# A minibinder for a Cerberus rynchops C-type lectin

The target is a C-type lectin from Cerberus rynchops.

Target sequence: NSCPASWISRNGVCNKLFPDRKTWLEAEMYCRALKPGGHLASLHKDSDSTVLAWYISDHFKGAGHVWIGLRDTNKKRSWKWSDRTSTNYFSWNQGEPNNVQDNENCVHLWAPSGYLKWNDEPCASLHPFICQYKL

Starting binder: ENIYLVLHRQITLLFIQYFPDMEFLEKMAKLQDELEEAVAAGNEEAAAAVFERTLKVAEEAVKKKLQ

Computed backbone of the complex, before any changes:
């Protein structure tokens, strides 16, 4: 099988950018509702970062950071992907993570880095987001 | 695909579009995880019980909006 029209394919995963700005949880639940097994994107190696950064830069004409599926669920820098895959890769921007709240922090691809690097941010912030599902 | 999972997603999408509520969405996220586990285990009785809870959470969310 192949990814539907308007979705890109990477390593057996389909991805699509949604320019509508949502909170992290709204975005995650939208991805879940859109496709069986849908989630915000998870990244596990440098090539994932490079492909997604290129895709966003090529297709997204707006400004702003892009939500991915990483969240700190217990305020102890215990970063977990929403799709429950292993947290085995990081691409933090220099000096990150640095935005700590008593609740939870969520992670976006930082636009000034060309979407290659990550920042943490309050989950209530509104950003475009990138969904994924596995073929 | 299991009908409970299909219906869970449809309810979630409806609420995101018309009744966004963060407390509701957090509850739905947990219920979806539980439902997926029950379905993966082939436990139809557990799946049905999780879905009954899903309907109750949705009912409570609608009642909250109508107040």
């Amino acid at each position: 099988n192949s990814c539907p029209a308007s979705w890109i394919s990477r390593n057996g995963v389909c991805n699509k950018l949604f320019p509508d700005r949502k909170t992290w949880l709204e975005a995650e639940m939208y991805c879940r509702a859109l496709k069986p097994g849908g989630h915000l994107a998870s990244l596990h190696k440098d090539s994932d970062s490079t492909v997604l950064a290129w895709y966003i830069s090529d297709h997204f004409k707006g400004a702003g950071h892009v939500w991915i599926g990483l969240r700190d669920t217990n305020k102890k820098r215990s970063w977990k992907w929403s799709d429950r895959t292993s947290t085995n890769y990081f691409s933090w921007n220099q000096g990150e993570p640095n935005n700590v709240q008593d609740n939870e922090n969520c992670v976006h691809l930082w636009a000034p880095s060309g979407y290659l690097k990550w920042n943490d941010e309050p989950c209530a912030s509104l950003h475009p987001f990138i969904c994924q599902y596995k073929l | 695909e299991n009908i409970y999972l299909v219906l869970h997603r449809q309810i979630t999408l409806l609420f995101i579009q018309y009744f966004p509520d963060m407390e509701f969405l957090e509850k739905m996220a947990k219920l979806q995880d539980e439902l997926e586990e029950a379905v993966a285990a082939g436990n139809e009785e557990a799946a049905a019980a999780v879905f009954e809870r899903t309907l109750k959470v949705a009912e409570e969310a609608v009642k909250k909006k109508l107040q």

All structures and all gains or losses in binding described here are computed predictions, untested by experiment.

## The N-terminus and the first helix

The first mutant is E1→V. In the starting design, our initial incumbent, binder E1 lies in a loop against target P36. The mutant scores below the incumbent. Valine keeps no lasting contact with the target, perhaps because its short, branched side chain cannot reach the proline.

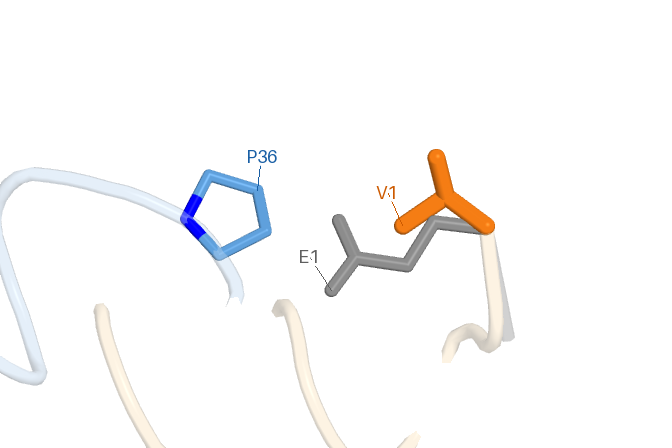
E1→V beside target P36, with the old side chain in gray, the new one in orange and the target in blue. These views use one predicted model apiece and draw its polar contacts as dashes; only those that persist from model to model count as bonds in the text.

I16→K alters the binder's first helix, where isoleucine rests on target M29 and Y30. This is predicted to be severely damaging, and no reliable binding pose emerges. The likely problem is the cost of burying a charged amine against a thioether and an aromatic ring.

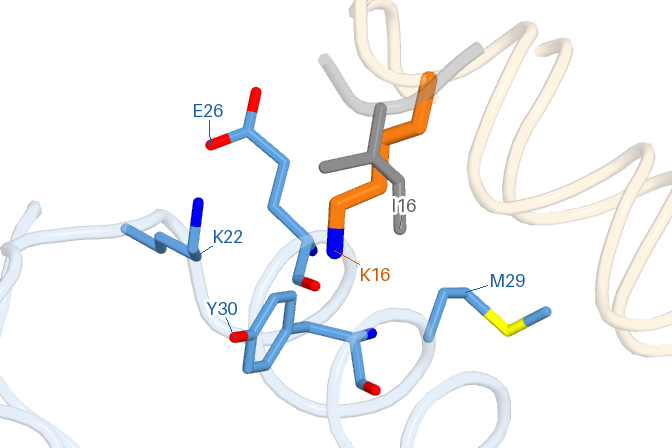
I16→K laid onto the incumbent's pose, with target K22, E26, M29 and Y30.

## The two helices across target M29 to A33

L13→E + D33→G changes both contacting helices. Binder L13 touches target Y30 and A33, while binder D33 forms salt bridges with target R32 and R84. The pair scores below the incumbent and cannot be placed on the target with confidence. Either mutation could be responsible: one brings charge to a nonpolar patch, and the other trades an ion-pairing side chain for a poor helix former.

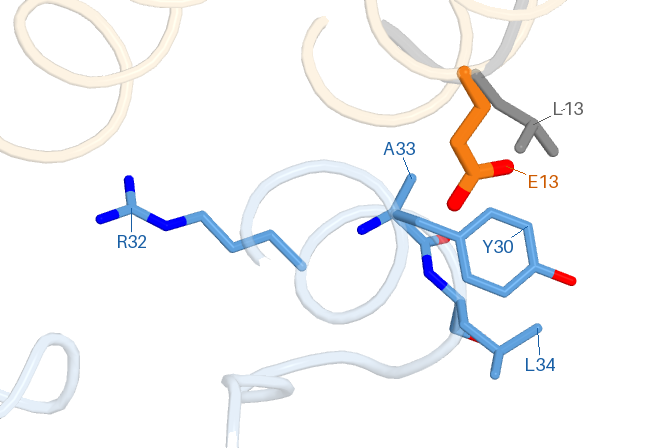
L13→E laid onto the incumbent's pose, with target Y30, R32, A33 and L34.

M28→Y replaces a second-helix methionine that only grazes target M29. The mutation is predicted to be damaging, and the bound arrangement becomes uncertain. So slight an original contact does little to explain the result.

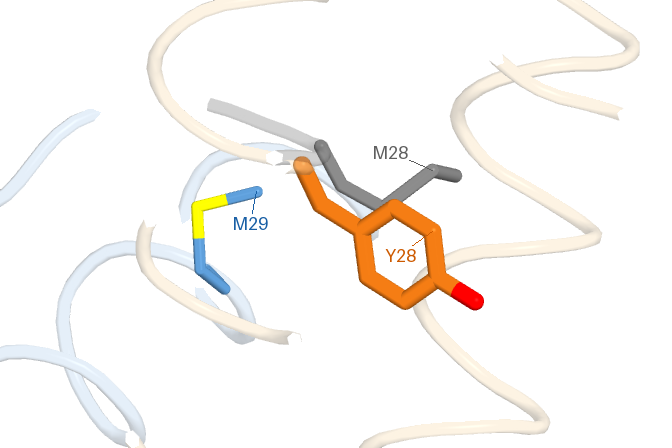
M28→Y next to target M29.

In E1→Q + Q32→H, the old glutamate touches target P36, and the old glutamine, on the second helix, lies against target R32. The combination is predicted to be tolerated, scoring about level with the incumbent, which stays. Binder H32 keeps the packing on the arginine and adds a hydrogen bond to it, while binder Q1 has no steady partner. A gain and a loss may cancel, or both may matter little.

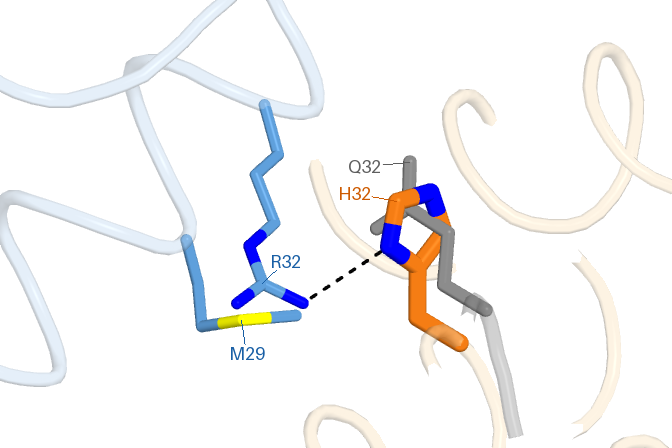
Q32→H with target M29 and R32.

L13→E + Q32→F changes the leucine on target Y30 and A33 together with the glutamine on target R32. This mutant scores far below the incumbent and has no dependable pose. Both mutants carrying binder E13 lose ground, which suggests that a carboxylate suits this patch poorly, although neither tests it alone.

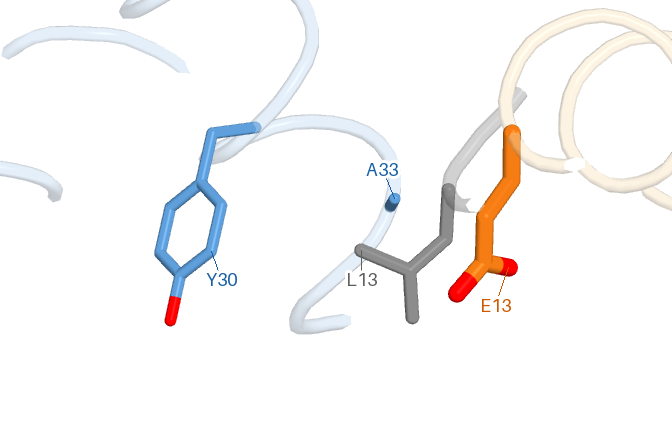
L13→E with target Y30 and A33.

L13→W changes only the leucine that meets target Y30 and A33. It scores about the same as the incumbent and is not carried forward. Tryptophan covers the same target residues, and elsewhere binder E36 gains packing against target R84. The site apparently has room for a larger hydrophobic group but offers no clear reward for it.

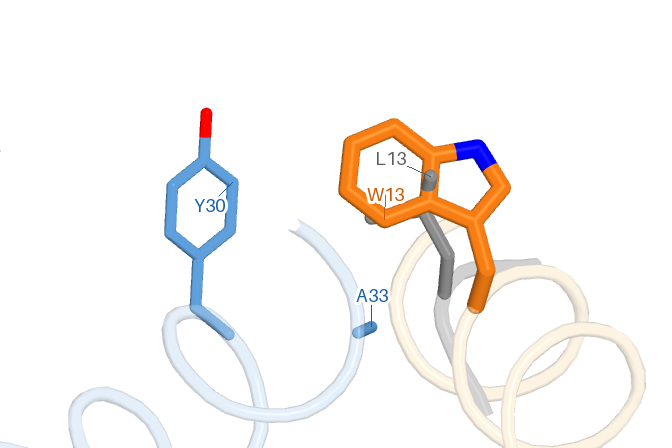
L13→W with target Y30 and A33.

E26→V + E36→W replaces two acids on the second helix. Binder E26 leans on target L25, and binder E36 pairs with target R84. The prediction is strongly damaging, with no well-defined complex. Losing the salt bridge is a plausible cause, but valine's branched side chain is also less suited to a helix, and the effects cannot be separated.

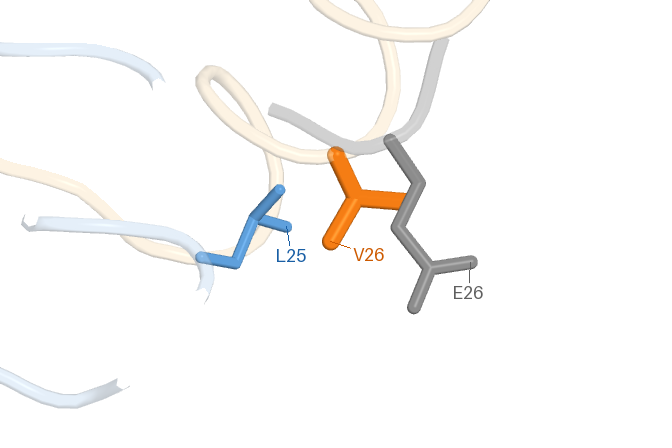
E26→V beside target L25.

T12→F puts an aromatic ring on the first helix, where threonine contacts target M29. The mutant scores below the incumbent, and its placement is unreliable. Phenylalanine often pairs well with methionine, so the difficulty is more likely space: a ring may not fit where the compact threonine does.

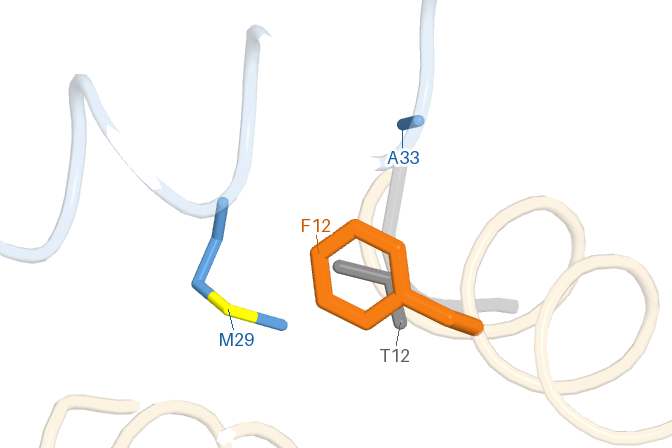
T12→F with target M29 and A33.

E1→R + Q32→N returns to the binder residues touching target P36 and R32, respectively. Together the mutations are predicted to be damaging. Binder R1 finds no stable contact, and binder N32 hydrogen-bonds to target R32 without packing against it. Binder M22 also loses contact with target E26, as does binder L25 with target M29. The new hydrogen bond seems insufficient to offset the looser packing, whichever mutation causes it.

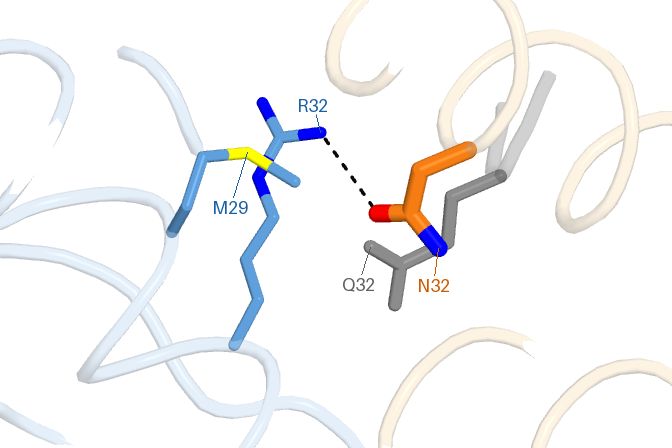
Q32→N with target M29 and R32.

Q32→M exchanges the glutamine lying on target R32 for a nonpolar side chain of similar length. It scores above the incumbent and takes its place. Methionine still packs on the arginine, which gains a salt bridge to binder E36 and loses its hydrogen bond to the backbone of binder A29. A flexible thioether probably suits the hydrocarbon stem of arginine while leaving the charged tip available to an acid.

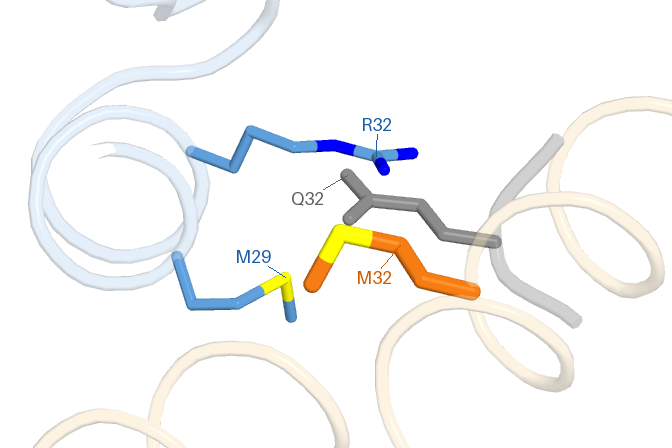
Q32→M with target M29 and R32.

## The contacts around target L25 and Y30

On the incumbent that now carries M32, E1→Q + L13→G changes the residue on target P36 and the one on target Y30 and A33. The mutant falls far below the incumbent, with no trustworthy pose. Because E1→Q was part of a tolerated pair, glycine is the likelier cause. It removes the hydrophobic side chain and may loosen the first helix.

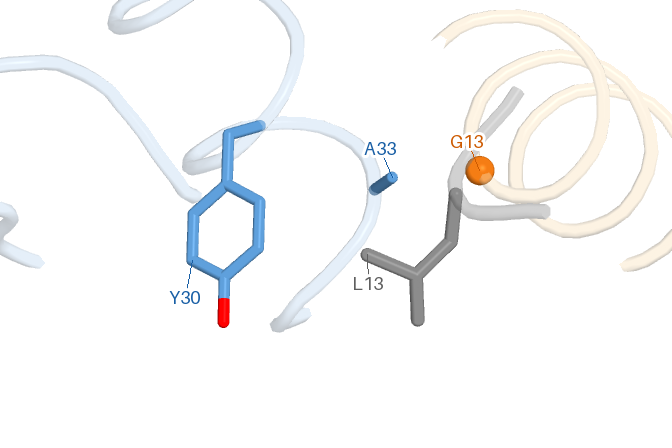
L13→G with target Y30 and A33.

L13→F + I16→F places rings on neighboring turns of the first helix. Both original residues touch target Y30, with the leucine also reaching target A33 and the isoleucine target M29. The pair is predicted to be highly damaging and yields no convincing complex. Since binder position 13 accepts tryptophan, bulk there is an unlikely explanation by itself. Crowding at position 16, or between the two rings, is more plausible.

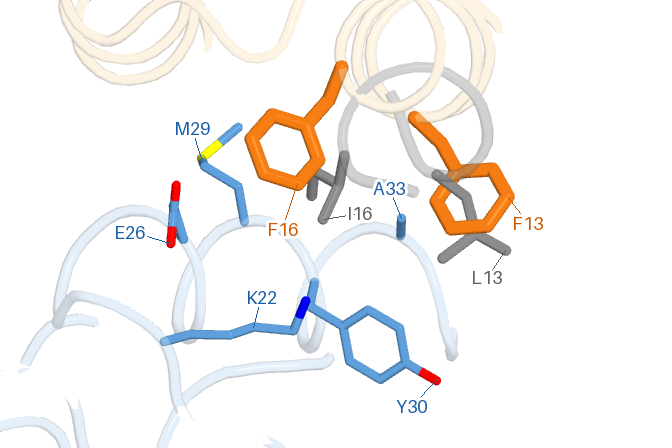
L13→F + I16→F with target K22, E26, M29, Y30 and A33.

L25→P + E36→R acts on the second helix. Binder L25 sits against target L25, E26 and M29, and binder E36 forms a salt bridge with target R32. This mutant scores far below the incumbent, and its binding mode is unresolved. Proline lacks the backbone amide hydrogen that a helix needs, and the charge reversal could turn attraction into repulsion. Either might suffice.

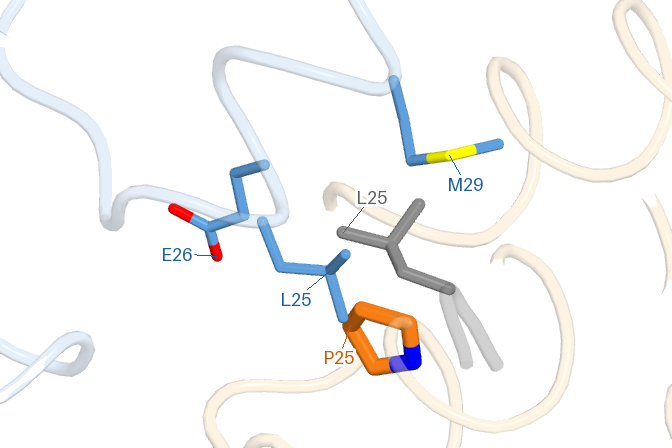
Binder L25→P with target L25, E26 and M29.

## The loop between the helices

P20→H changes the connecting loop, where proline only brushes target E26. The mutation is predicted to be advantageous and joins M32 in a new incumbent. Histidine forms a hydrogen bond with that glutamate. The gain probably comes from offering a donor, which proline lacks, to a nearby carboxylate.

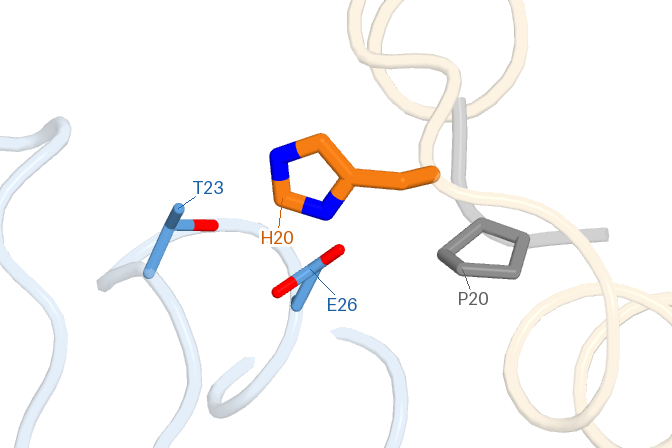
P20→H with target T23 and E26.

## The surface around the target's arginines

R9→K + M32→R alters binder R9, which lies across target R32, A33 and P36 from the first helix, and binder M32, which also rests on target R32. The combination is predicted to be severely damaging, leaving no credible pose. An arginine at binder position 32 would face another positive charge, and lysine may cover less surface than the arginine it replaces. Their separate effects are unknown.

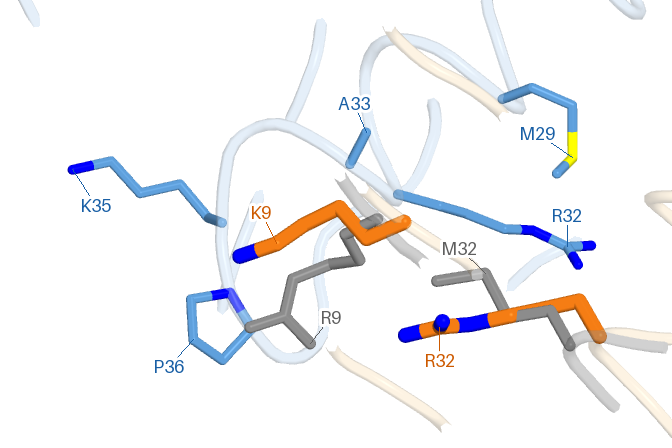
Binder R9→K + M32→R with target M29, R32, A33, K35 and P36.

A29→E + D33→W changes successive turns of the second helix. Binder A29 touches target M29, and binder D33 pairs with target R32 and R84. The mutant scores far above the incumbent and replaces it. Binder E29 keeps the methionine contact and reaches target R71, on a strand, to form a salt bridge. Binder W33 gives up the aspartate's salt bridges and instead packs against target R32, H39 and R84. A broad aromatic face can suit flat guanidinium and imidazole groups, so both the packing and the new ion pair may contribute, though neither mutation is tested alone.

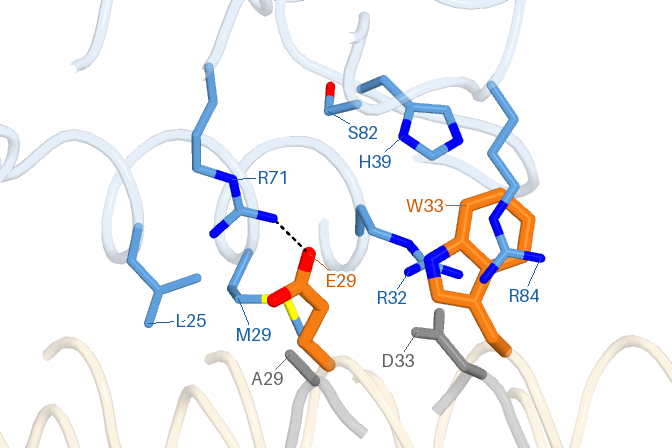
A29→E + D33→W with target residues including M29, R32, H39, R71 and R84.

## The interface as a whole

The best design overall carries P20→H + A29→E + Q32→M + D33→W. It scores far above the starting design, and its interface is predicted with confidence.

Final binder: ENIYLVLHRQITLLFIQYFHDMEFLEKMEKLMWELEEAVAAGNEEAAAAVFERTLKVAEEAVKKKLQ

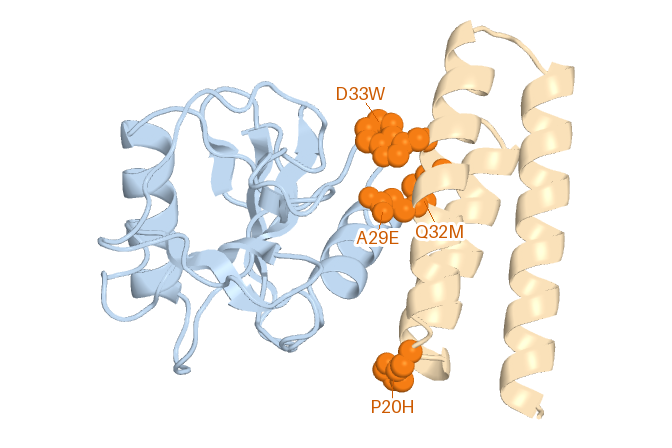
The final complex, with the target in pale blue, the binder in pale orange and the side chains that differ from the start as orange spheres.

The predictions favor a largely nonpolar center, in which binder T12, L13, I16 and L25 cover the target helix bearing L25, M29, Y30 and A33. Positions 12 and 16 do best with their original compact side chains, whereas position 13 accepts leucine or tryptophan. Binder E1 and R9 extend the contact to target P36, and binder M22 and E26 cover the other end, around target T23, L25 and E26.

Around this center, the predictions favor a hydrogen-bond donor, binder H20, facing target E26, and both packing and opposite charge for the target's arginines. Binder M32 and W33 supply the packing, with a flexible nonpolar chain and a broad ring. Binder E29, E36 and E37 supply the charge, pairing with target R71, R32 and R84, respectively.

Single mutations argue against valine at binder position 1, lysine at 16, phenylalanine at 12 and tyrosine at 28. With less certainty, paired mutations argue against an acid or glycine at 13, rings at both 13 and 16, proline at 25, a positive charge at 32, and giving up the acid at 36.